# Interface variants of an antibody Fv against a bacterial DUF4160 protein

The starting design is an antibody Fv modelled against a bacterial DUF4160 domain-containing protein, with loops from both chains meeting the target.

Target sequence: MPTVLRFRGYRFHFYSDEGTEPPHIHIRCAEGECKFWLDPIALANNRGIPPHQVRVIERLVFAHQDLLWEKFNEFRHD

Starting design: VH: QVQLQQSGPRLVRPSQTLSLTCAISGDSISSGATTWSWIRQSPSRGLEWLGRTYYFSSWLNDYAVSVKSRITVNPDTSRNQFTLQLNSVTPEDTALYYCARAKVDRGGKPFDYWGQGTLVTVSS VL: QSALTQPASVSGSPGQSITISCTGTSSDGGNLRYVTWYQQHPDKAPKVLLYYENKRASGVSSRFSGSKSGNTASLTISGLQAEDQADYHCSSRASIRTAVFGGGTKLTVL

Numbering is sequential along each chain. Antibody residues are labelled heavy or light, and all others belong to the target. The heavy chain covers Trp37, Pro40 and Ile41 and reaches the helical residues Glu58 and Phe62. The light chain lies against the Thr20–Pro23 loop and the helical surface from Gln65 to Asn73. Heavy Arg52 and light Arg93 both form salt bridges with Asp39.

All structures and effects are computed rather than measured, with each effect drawn from a comparison of predicted interfaces. Each round applies its swaps to the template, the best design so far.

## The helical face and the Glu21 edge

Round 1 combines heavy Phe56→Leu with light Arg33→Leu, and predicted affinity rises sharply. Heavy Leu56 keeps the ring's contacts with Ile41, Glu58 and Phe62, while neighbouring heavy Ser57 gains a hydrogen bond to Glu58. Light Leu33 retains Asn73 but trades Trp69 for His77, and light Arg93 now meets Trp69. The smaller side chains may let their neighbours settle closer, though neither swap can be credited alone. Both enter the template.

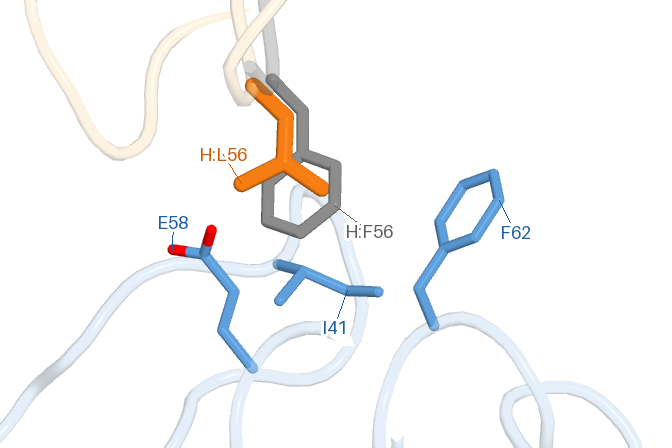
Heavy Phe56→Leu beside Ile41, Glu58 and Phe62, with the old side chain gray, the new one orange and target residues blue. The close-ups each come from a single predicted structure, whose polar contacts are dashed; the text counts only contacts that most of the models share.

In round 2, heavy Gly32→Arg and heavy Arg106→Lys are predicted to improve binding. Heavy Arg32 grazes Leu43, where glycine has no steady partner. Heavy Lys106 rests against Glu21 and Trp37 in place of the arginine's salt bridge to Glu21. Lysine's methylene groups can suit an aromatic surface, but these contacts do not clearly explain the gain. Both swaps are carried forward.

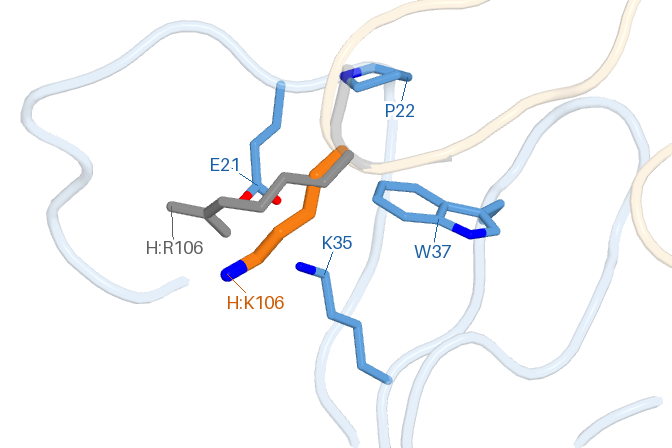
Heavy Arg106→Lys with target Glu21, Pro22, Lys35 and Trp37.

## Nonpolar contacts around Trp37, Trp69 and Phe62

With heavy Val104→Thr and light Ser95→Thr in round 3, predicted affinity falls. Heavy Thr104 keeps Pro22 and Trp37 and hydrogen-bonds to the Asp39 backbone, but loses Pro40. Light position 95 only brushes Trp69 either way. Threonine nearly matches valine in shape, so a hydroxyl among nonpolar rings may cost more than its hydrogen bond returns. The template stands.

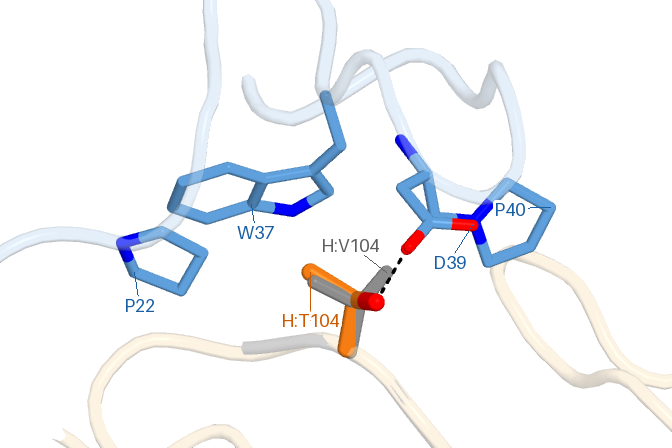
Heavy Val104→Thr among target Pro22, Trp37, Asp39 and Pro40.

Round 4 introduces light Tyr52→Arg and light Ile96→Ala, which are predicted to impair binding. The tyrosine spans Thr20, Glu21 and Pro22, whereas arginine reaches only Thr20, bonding to its backbone. Alanine retains Gln65 and Trp69 but gives up the isoleucine's contacts with Leu38 and Asp39. Reduced surface coverage at both sites is a plausible cause, and neither swap is kept.

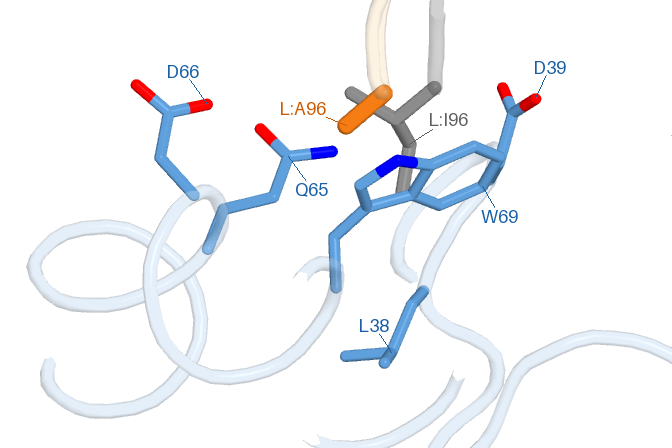
Light Ile96→Ala with target Leu38, Asp39, Gln65, Asp66 and Trp69.

Heavy Leu56→Phe and heavy Lys109→Phe, in round 5, lower predicted affinity. The restored heavy Phe56 touches the same residues as leucine, but the bond from heavy Ser57 to Glu58 disappears, mirroring round 1. Heavy Phe109 lies against Pro23 and Asp39 and cannot form the lysine's salt bridge. Either polar loss could contribute, and the pair is set aside.

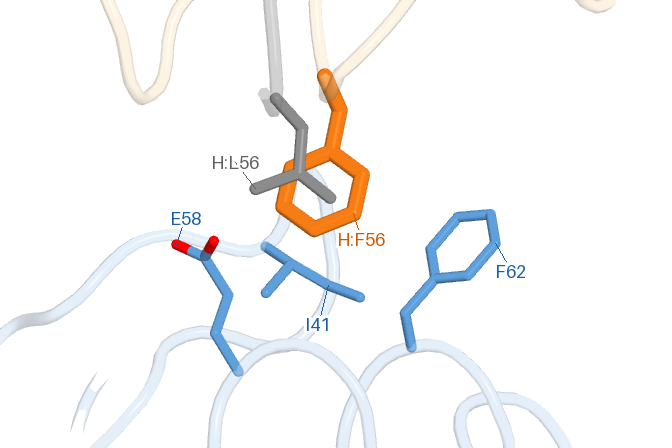
Heavy Leu56→Phe beside target Ile41, Glu58 and Phe62.

## The Asp39–Pro40 loop and its surroundings

Round 6 pairs heavy Tyr54→Lys with heavy Leu56→Pro, and predicted affinity falls steeply. In the template these residues cover Pro40 and the adjoining Ile41, Glu58 and Phe62 patch. The variant cannot be placed reliably, so its contacts are unknown. Removing a ring from Pro40 may matter, as may proline's constraint on the antibody backbone. The template is retained.

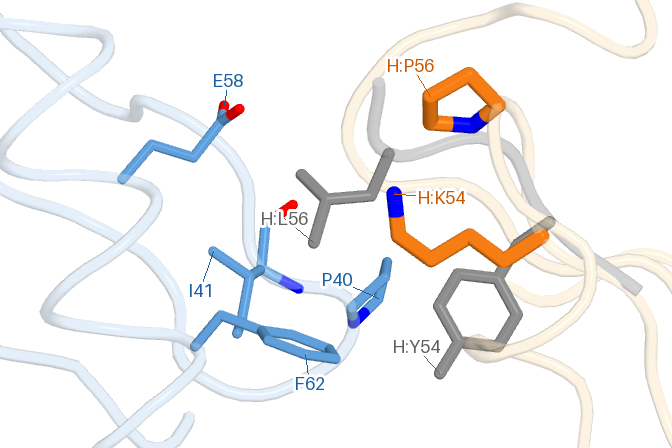
Heavy Leu56→Pro and heavy Tyr54→Lys laid onto the template's pose, near Pro40, Ile41, Glu58 and Phe62.

In round 7, heavy Arg52→Lys and light Arg97→Asn are predicted to impair binding severely, and both are dropped. In the template, heavy Arg52 pairs with Asp39, while light Arg97 pairs with Asp66 and hydrogen-bonds to Gln65. No dependable arrangement emerges for the variant. Lysine keeps the charge but lacks arginine's branched hydrogen-bonding group, and asparagine is short and neutral, so either could weaken these links.

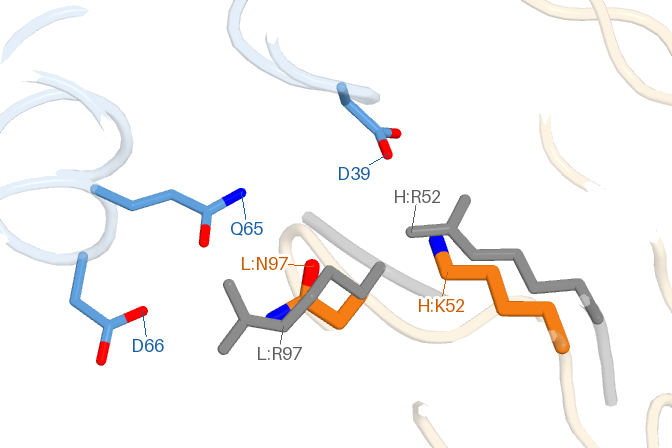
Light Arg97→Asn and heavy Arg52→Lys with target Asp39, Gln65 and Asp66.

Round 8 tests heavy Thr35→Arg with heavy Gly108→Thr, giving a large fall in predicted affinity. The original threonine sits against Pro40, and the glycine skims Pro22. The variant's position is uncertain, but there may be too little room for larger side chains so near the target's loops. Neither swap is adopted.

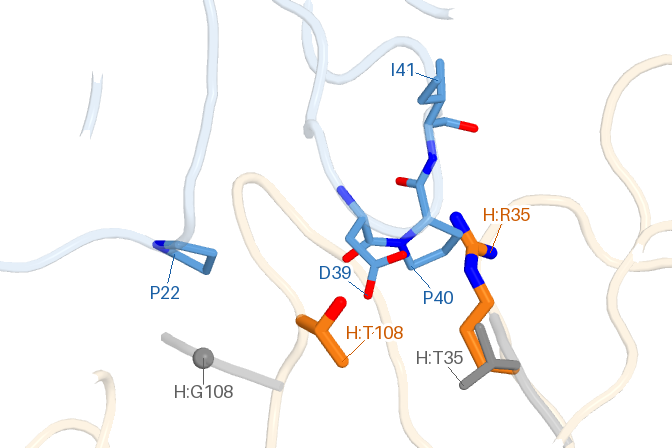
Heavy Thr35→Arg and heavy Gly108→Thr laid onto the template's pose, near Pro22, Asp39, Pro40 and Ile41.

After heavy Thr34→Gly and light Leu33→Asp in round 9, predicted affinity is far lower. The replaced residues make modest contacts, heavy Thr34 faintly with Pro40 and light Leu33 with Asn73, which do not account for so large a loss. With no trustworthy model of the complex, added loop flexibility and a poorly accommodated charge remain conjectures. The template is unchanged.

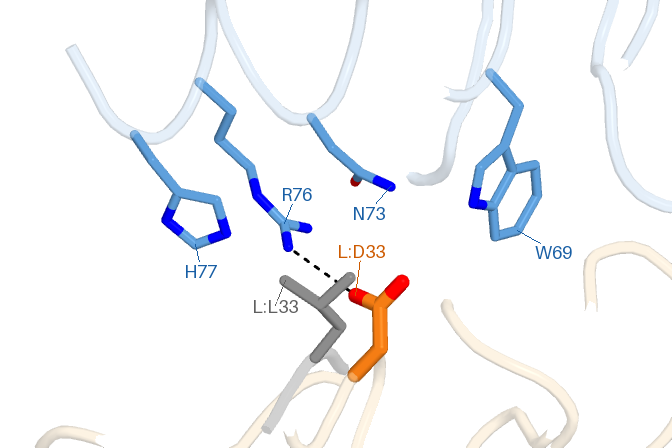
Light Leu33→Asp with target Trp69, Asn73, Arg76 and His77.

Round 10, heavy Arg52→Tyr with heavy Asp105→Tyr, is predicted to impair binding greatly and is not carried forward. Tyrosine cannot reproduce the arginine's salt bridge to Asp39, and the other swap adds bulk where aspartate only grazes Pro22 and Trp37. The binding mode is unresolved. Together with round 7, this suggests a role for heavy Arg52 without isolating it.

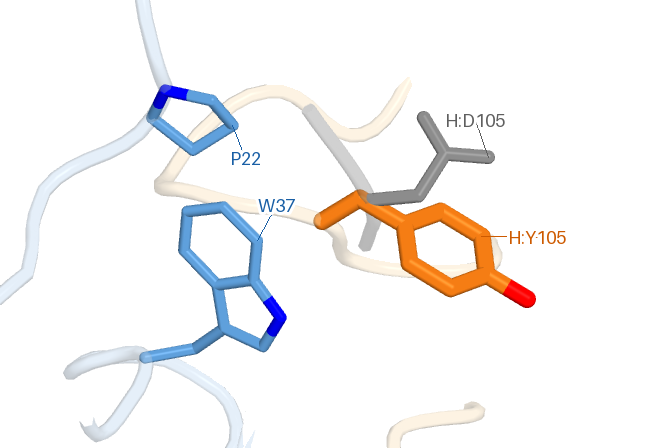
Heavy Asp105→Tyr laid onto the template's pose, beside Pro22 and Trp37.

## The flanks near Glu58 and Glu21

Round 11 brings heavy Ser57→Phe and light Leu33→Tyr, and predicted affinity holds about level. Phenylalanine exchanges the serine's hydrogen bond for contact with Glu58, Arg59 and Phe62, so added surface may offset the polar loss. Light Tyr33 meets Asn73 as leucine does. The template stays.

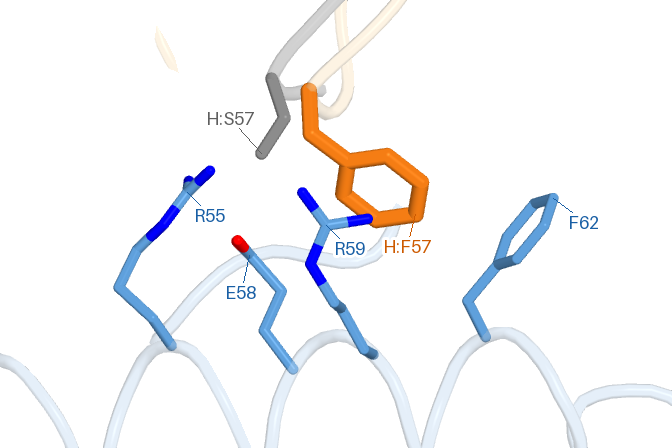
Heavy Ser57→Phe with target Arg55, Glu58, Arg59 and Phe62.

Heavy Asp105→Gly and heavy Lys106→Glu leave predicted binding essentially unchanged in round 12. Heavy Gly105 still brushes Trp37, but heavy Glu106 gives up Glu21 and Trp37, and heavy Lys109 loses its salt bridge to Asp39. Tolerance of a charge reversal suggests that this stretch of the loop contributes little, unless the swaps compensate for each other. Neither is kept.

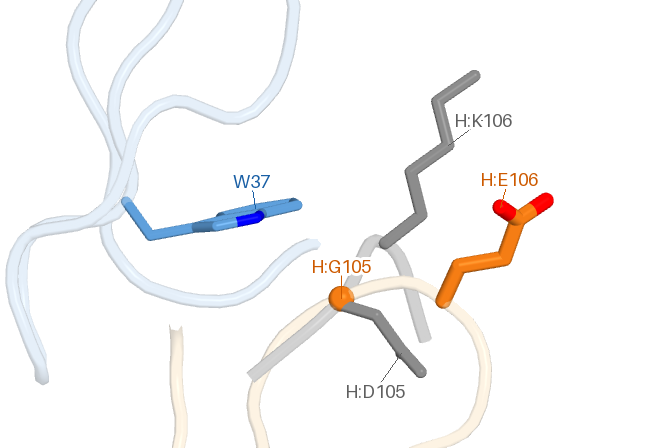
Heavy Lys106→Glu and heavy Asp105→Gly near Trp37, with the template laid onto the variant's pose.

## The surfaces beside Pro22, Pro23 and Pro40

In round 13, heavy Tyr54→Val accompanies light Arg97→Gln, and predicted affinity drops sharply. Valine offers Pro40 no aromatic face, and glutamine, although able to hydrogen-bond, cannot form the salt bridge to Asp66. These explanations rest on the template's contacts because the variant has no reliable placement. Both swaps are discarded.

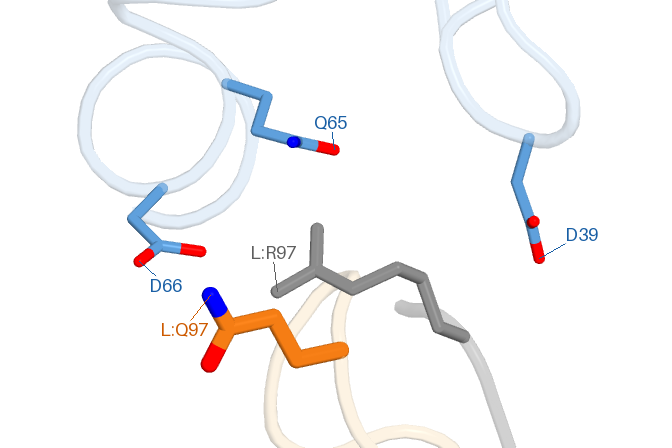
Light Arg97→Gln with target Asp39, Gln65 and Asp66.

Round 14 applies heavy Thr35→Leu and heavy Val104→Tyr, which are predicted to impair binding strongly. The antibody docks differently: heavy position 35 moves from Pro40 to Phe62, and heavy position 104 leaves Pro22, Trp37 and Pro40 for Ile41, Glu58 and Phe62. The original arrangement probably cannot accommodate the extra bulk at one or both sites. The template remains.

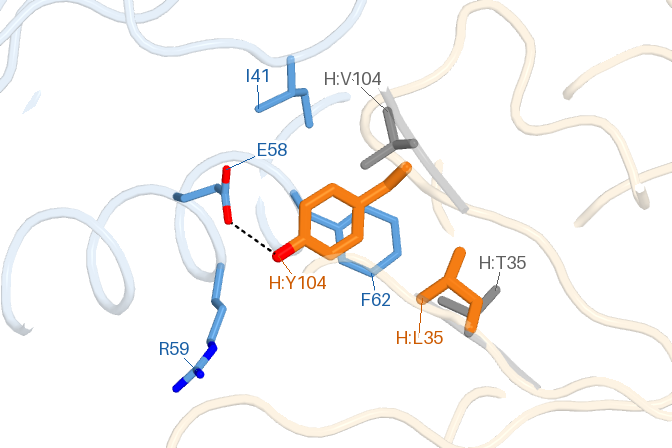
Heavy Val104→Tyr and heavy Thr35→Leu near Ile41, Glu58, Arg59 and Phe62, with the template laid onto the variant's pose.

With heavy Ala33→Asp and heavy Val104→Ala, round 15 shows a steep fall in predicted affinity. Heavy position 33 stays in marginal contact with Pro40 and Ala42. Heavy Ala104 no longer reaches Pro22, and heavy Lys106 loses Glu21 and Trp37. An underfilled pocket is a likely contributor, although the new charge near nonpolar residues may also be costly. Neither swap is retained.

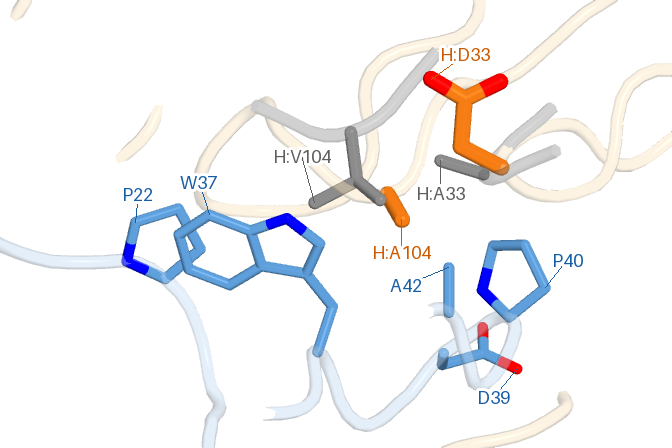
Heavy Val104→Ala and heavy Ala33→Asp with target Pro22, Trp37, Asp39, Pro40 and Ala42.

Round 16 combines heavy Tyr54→Trp and light Tyr34→His, with little change in predicted affinity. Tryptophan keeps Pro40 and adds Ile41, consistent with a preference for a ring that lysine and valine cannot satisfy. Histidine keeps Pro23, loses Trp69 and hydrogen-bonds to Asn73. Heavy Lys106 and heavy Lys109 also lose contacts, so gains and losses may balance. The template is not replaced.

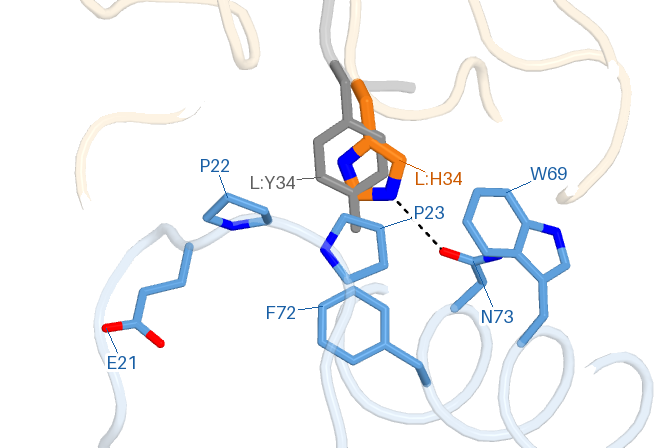
Light Tyr34→His with target Glu21, Pro22, Pro23, Trp69, Phe72 and Asn73.

## Light CDR3 and the heavy-chain contacts on either flank

In round 17, heavy Lys106→Arg and light Arg93→Gln raise predicted affinity. Heavy Arg106 keeps Glu21 and Trp37, despite lying near the positive Lys35. Light Gln93 stays against Trp69 and replaces the salt bridge to Asp39 with a hydrogen bond. Light Arg97 gains a backbone hydrogen bond with Asp39, while light Ile96 loses Leu38. Because heavy Arg52 and heavy Lys109 already pair with Asp39, a neutral donor may relieve crowding of positive charge, though its effect is not isolated. Both swaps enter the template.

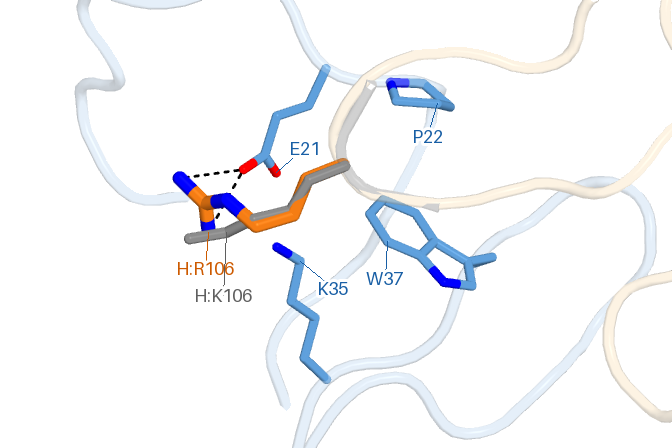
Heavy Lys106→Arg with target Glu21, Pro22, Lys35 and Trp37.

Round 18 pairs heavy Leu56→Ala with light Arg97→Leu and is predicted to impair binding severely. The antibody shifts to another orientation, in which heavy Ala56 retains Glu58 and Phe62 but loses Ile41. Light Leu97 lies against Arg59, without the arginine's bonds to Asp39, Gln65 and Asp66. Those bonds may help fix the orientation. Neither swap is kept.

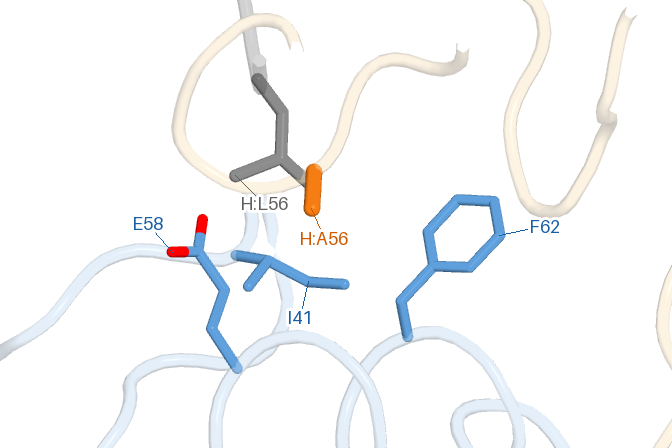
Heavy Leu56→Ala beside target Ile41, Glu58 and Phe62.

## The whole interface

The best design is the round 17 template, with predicted affinity far above that of the start. It carries heavy Gly32→Arg, heavy Phe56→Leu, light Arg33→Leu and light Arg93→Gln, while heavy position 106 has returned to arginine.

Final design: VH: QVQLQQSGPRLVRPSQTLSLTCAISGDSISSRATTWSWIRQSPSRGLEWLGRTYYLSSWLNDYAVSVKSRITVNPDTSRNQFTLQLNSVTPEDTALYYCARAKVDRGGKPFDYWGQGTLVTVSS VL: QSALTQPASVSGSPGQSITISCTGTSSDGGNLLYVTWYQQHPDKAPKVLLYYENKRASGVSSRFSGSKSGNTASLTISGLQAEDQADYHCSSQASIRTAVFGGGTKLTVL

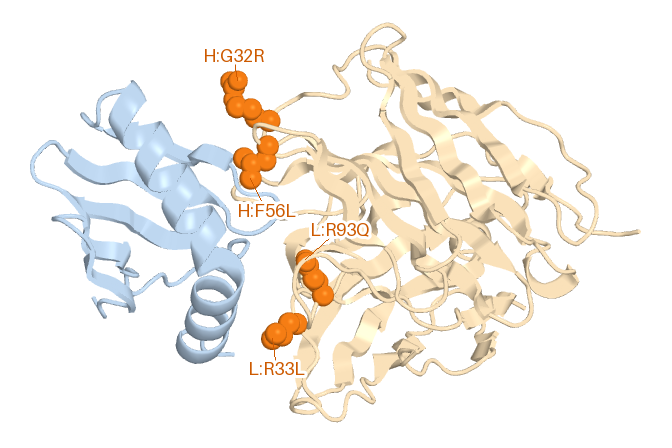
The final complex, with the target pale blue, the antibody pale orange and side chains that differ from the start as orange spheres.

Because the swaps come in pairs, preferences at single positions are inferences. The predictions favor a close fit around Pro40: compact threonine at heavy 35, an aromatic ring at heavy 54, and valine at heavy 104, which also spans Pro22 and Trp37. Leucine at heavy 56 suits the Ile41 and Phe62 patch, while light Tyr52 and light Ile96 supply broad contact with the Thr20 loop and the surface beside Trp69.

Among polar contacts, they favor arginine at heavy 52 for Asp39, arginine at light 97 for Gln65 and Asp66, and neutral glutamine at light 93. Uncharged leucine or tyrosine suits light 33, and heavy 57 and heavy 106 appear permissive. The changes to avoid are removing either anchoring arginine, enlarging heavy 35, losing the ring at heavy 54, placing proline or alanine at heavy 56, and making heavy 104 larger, smaller or more polar.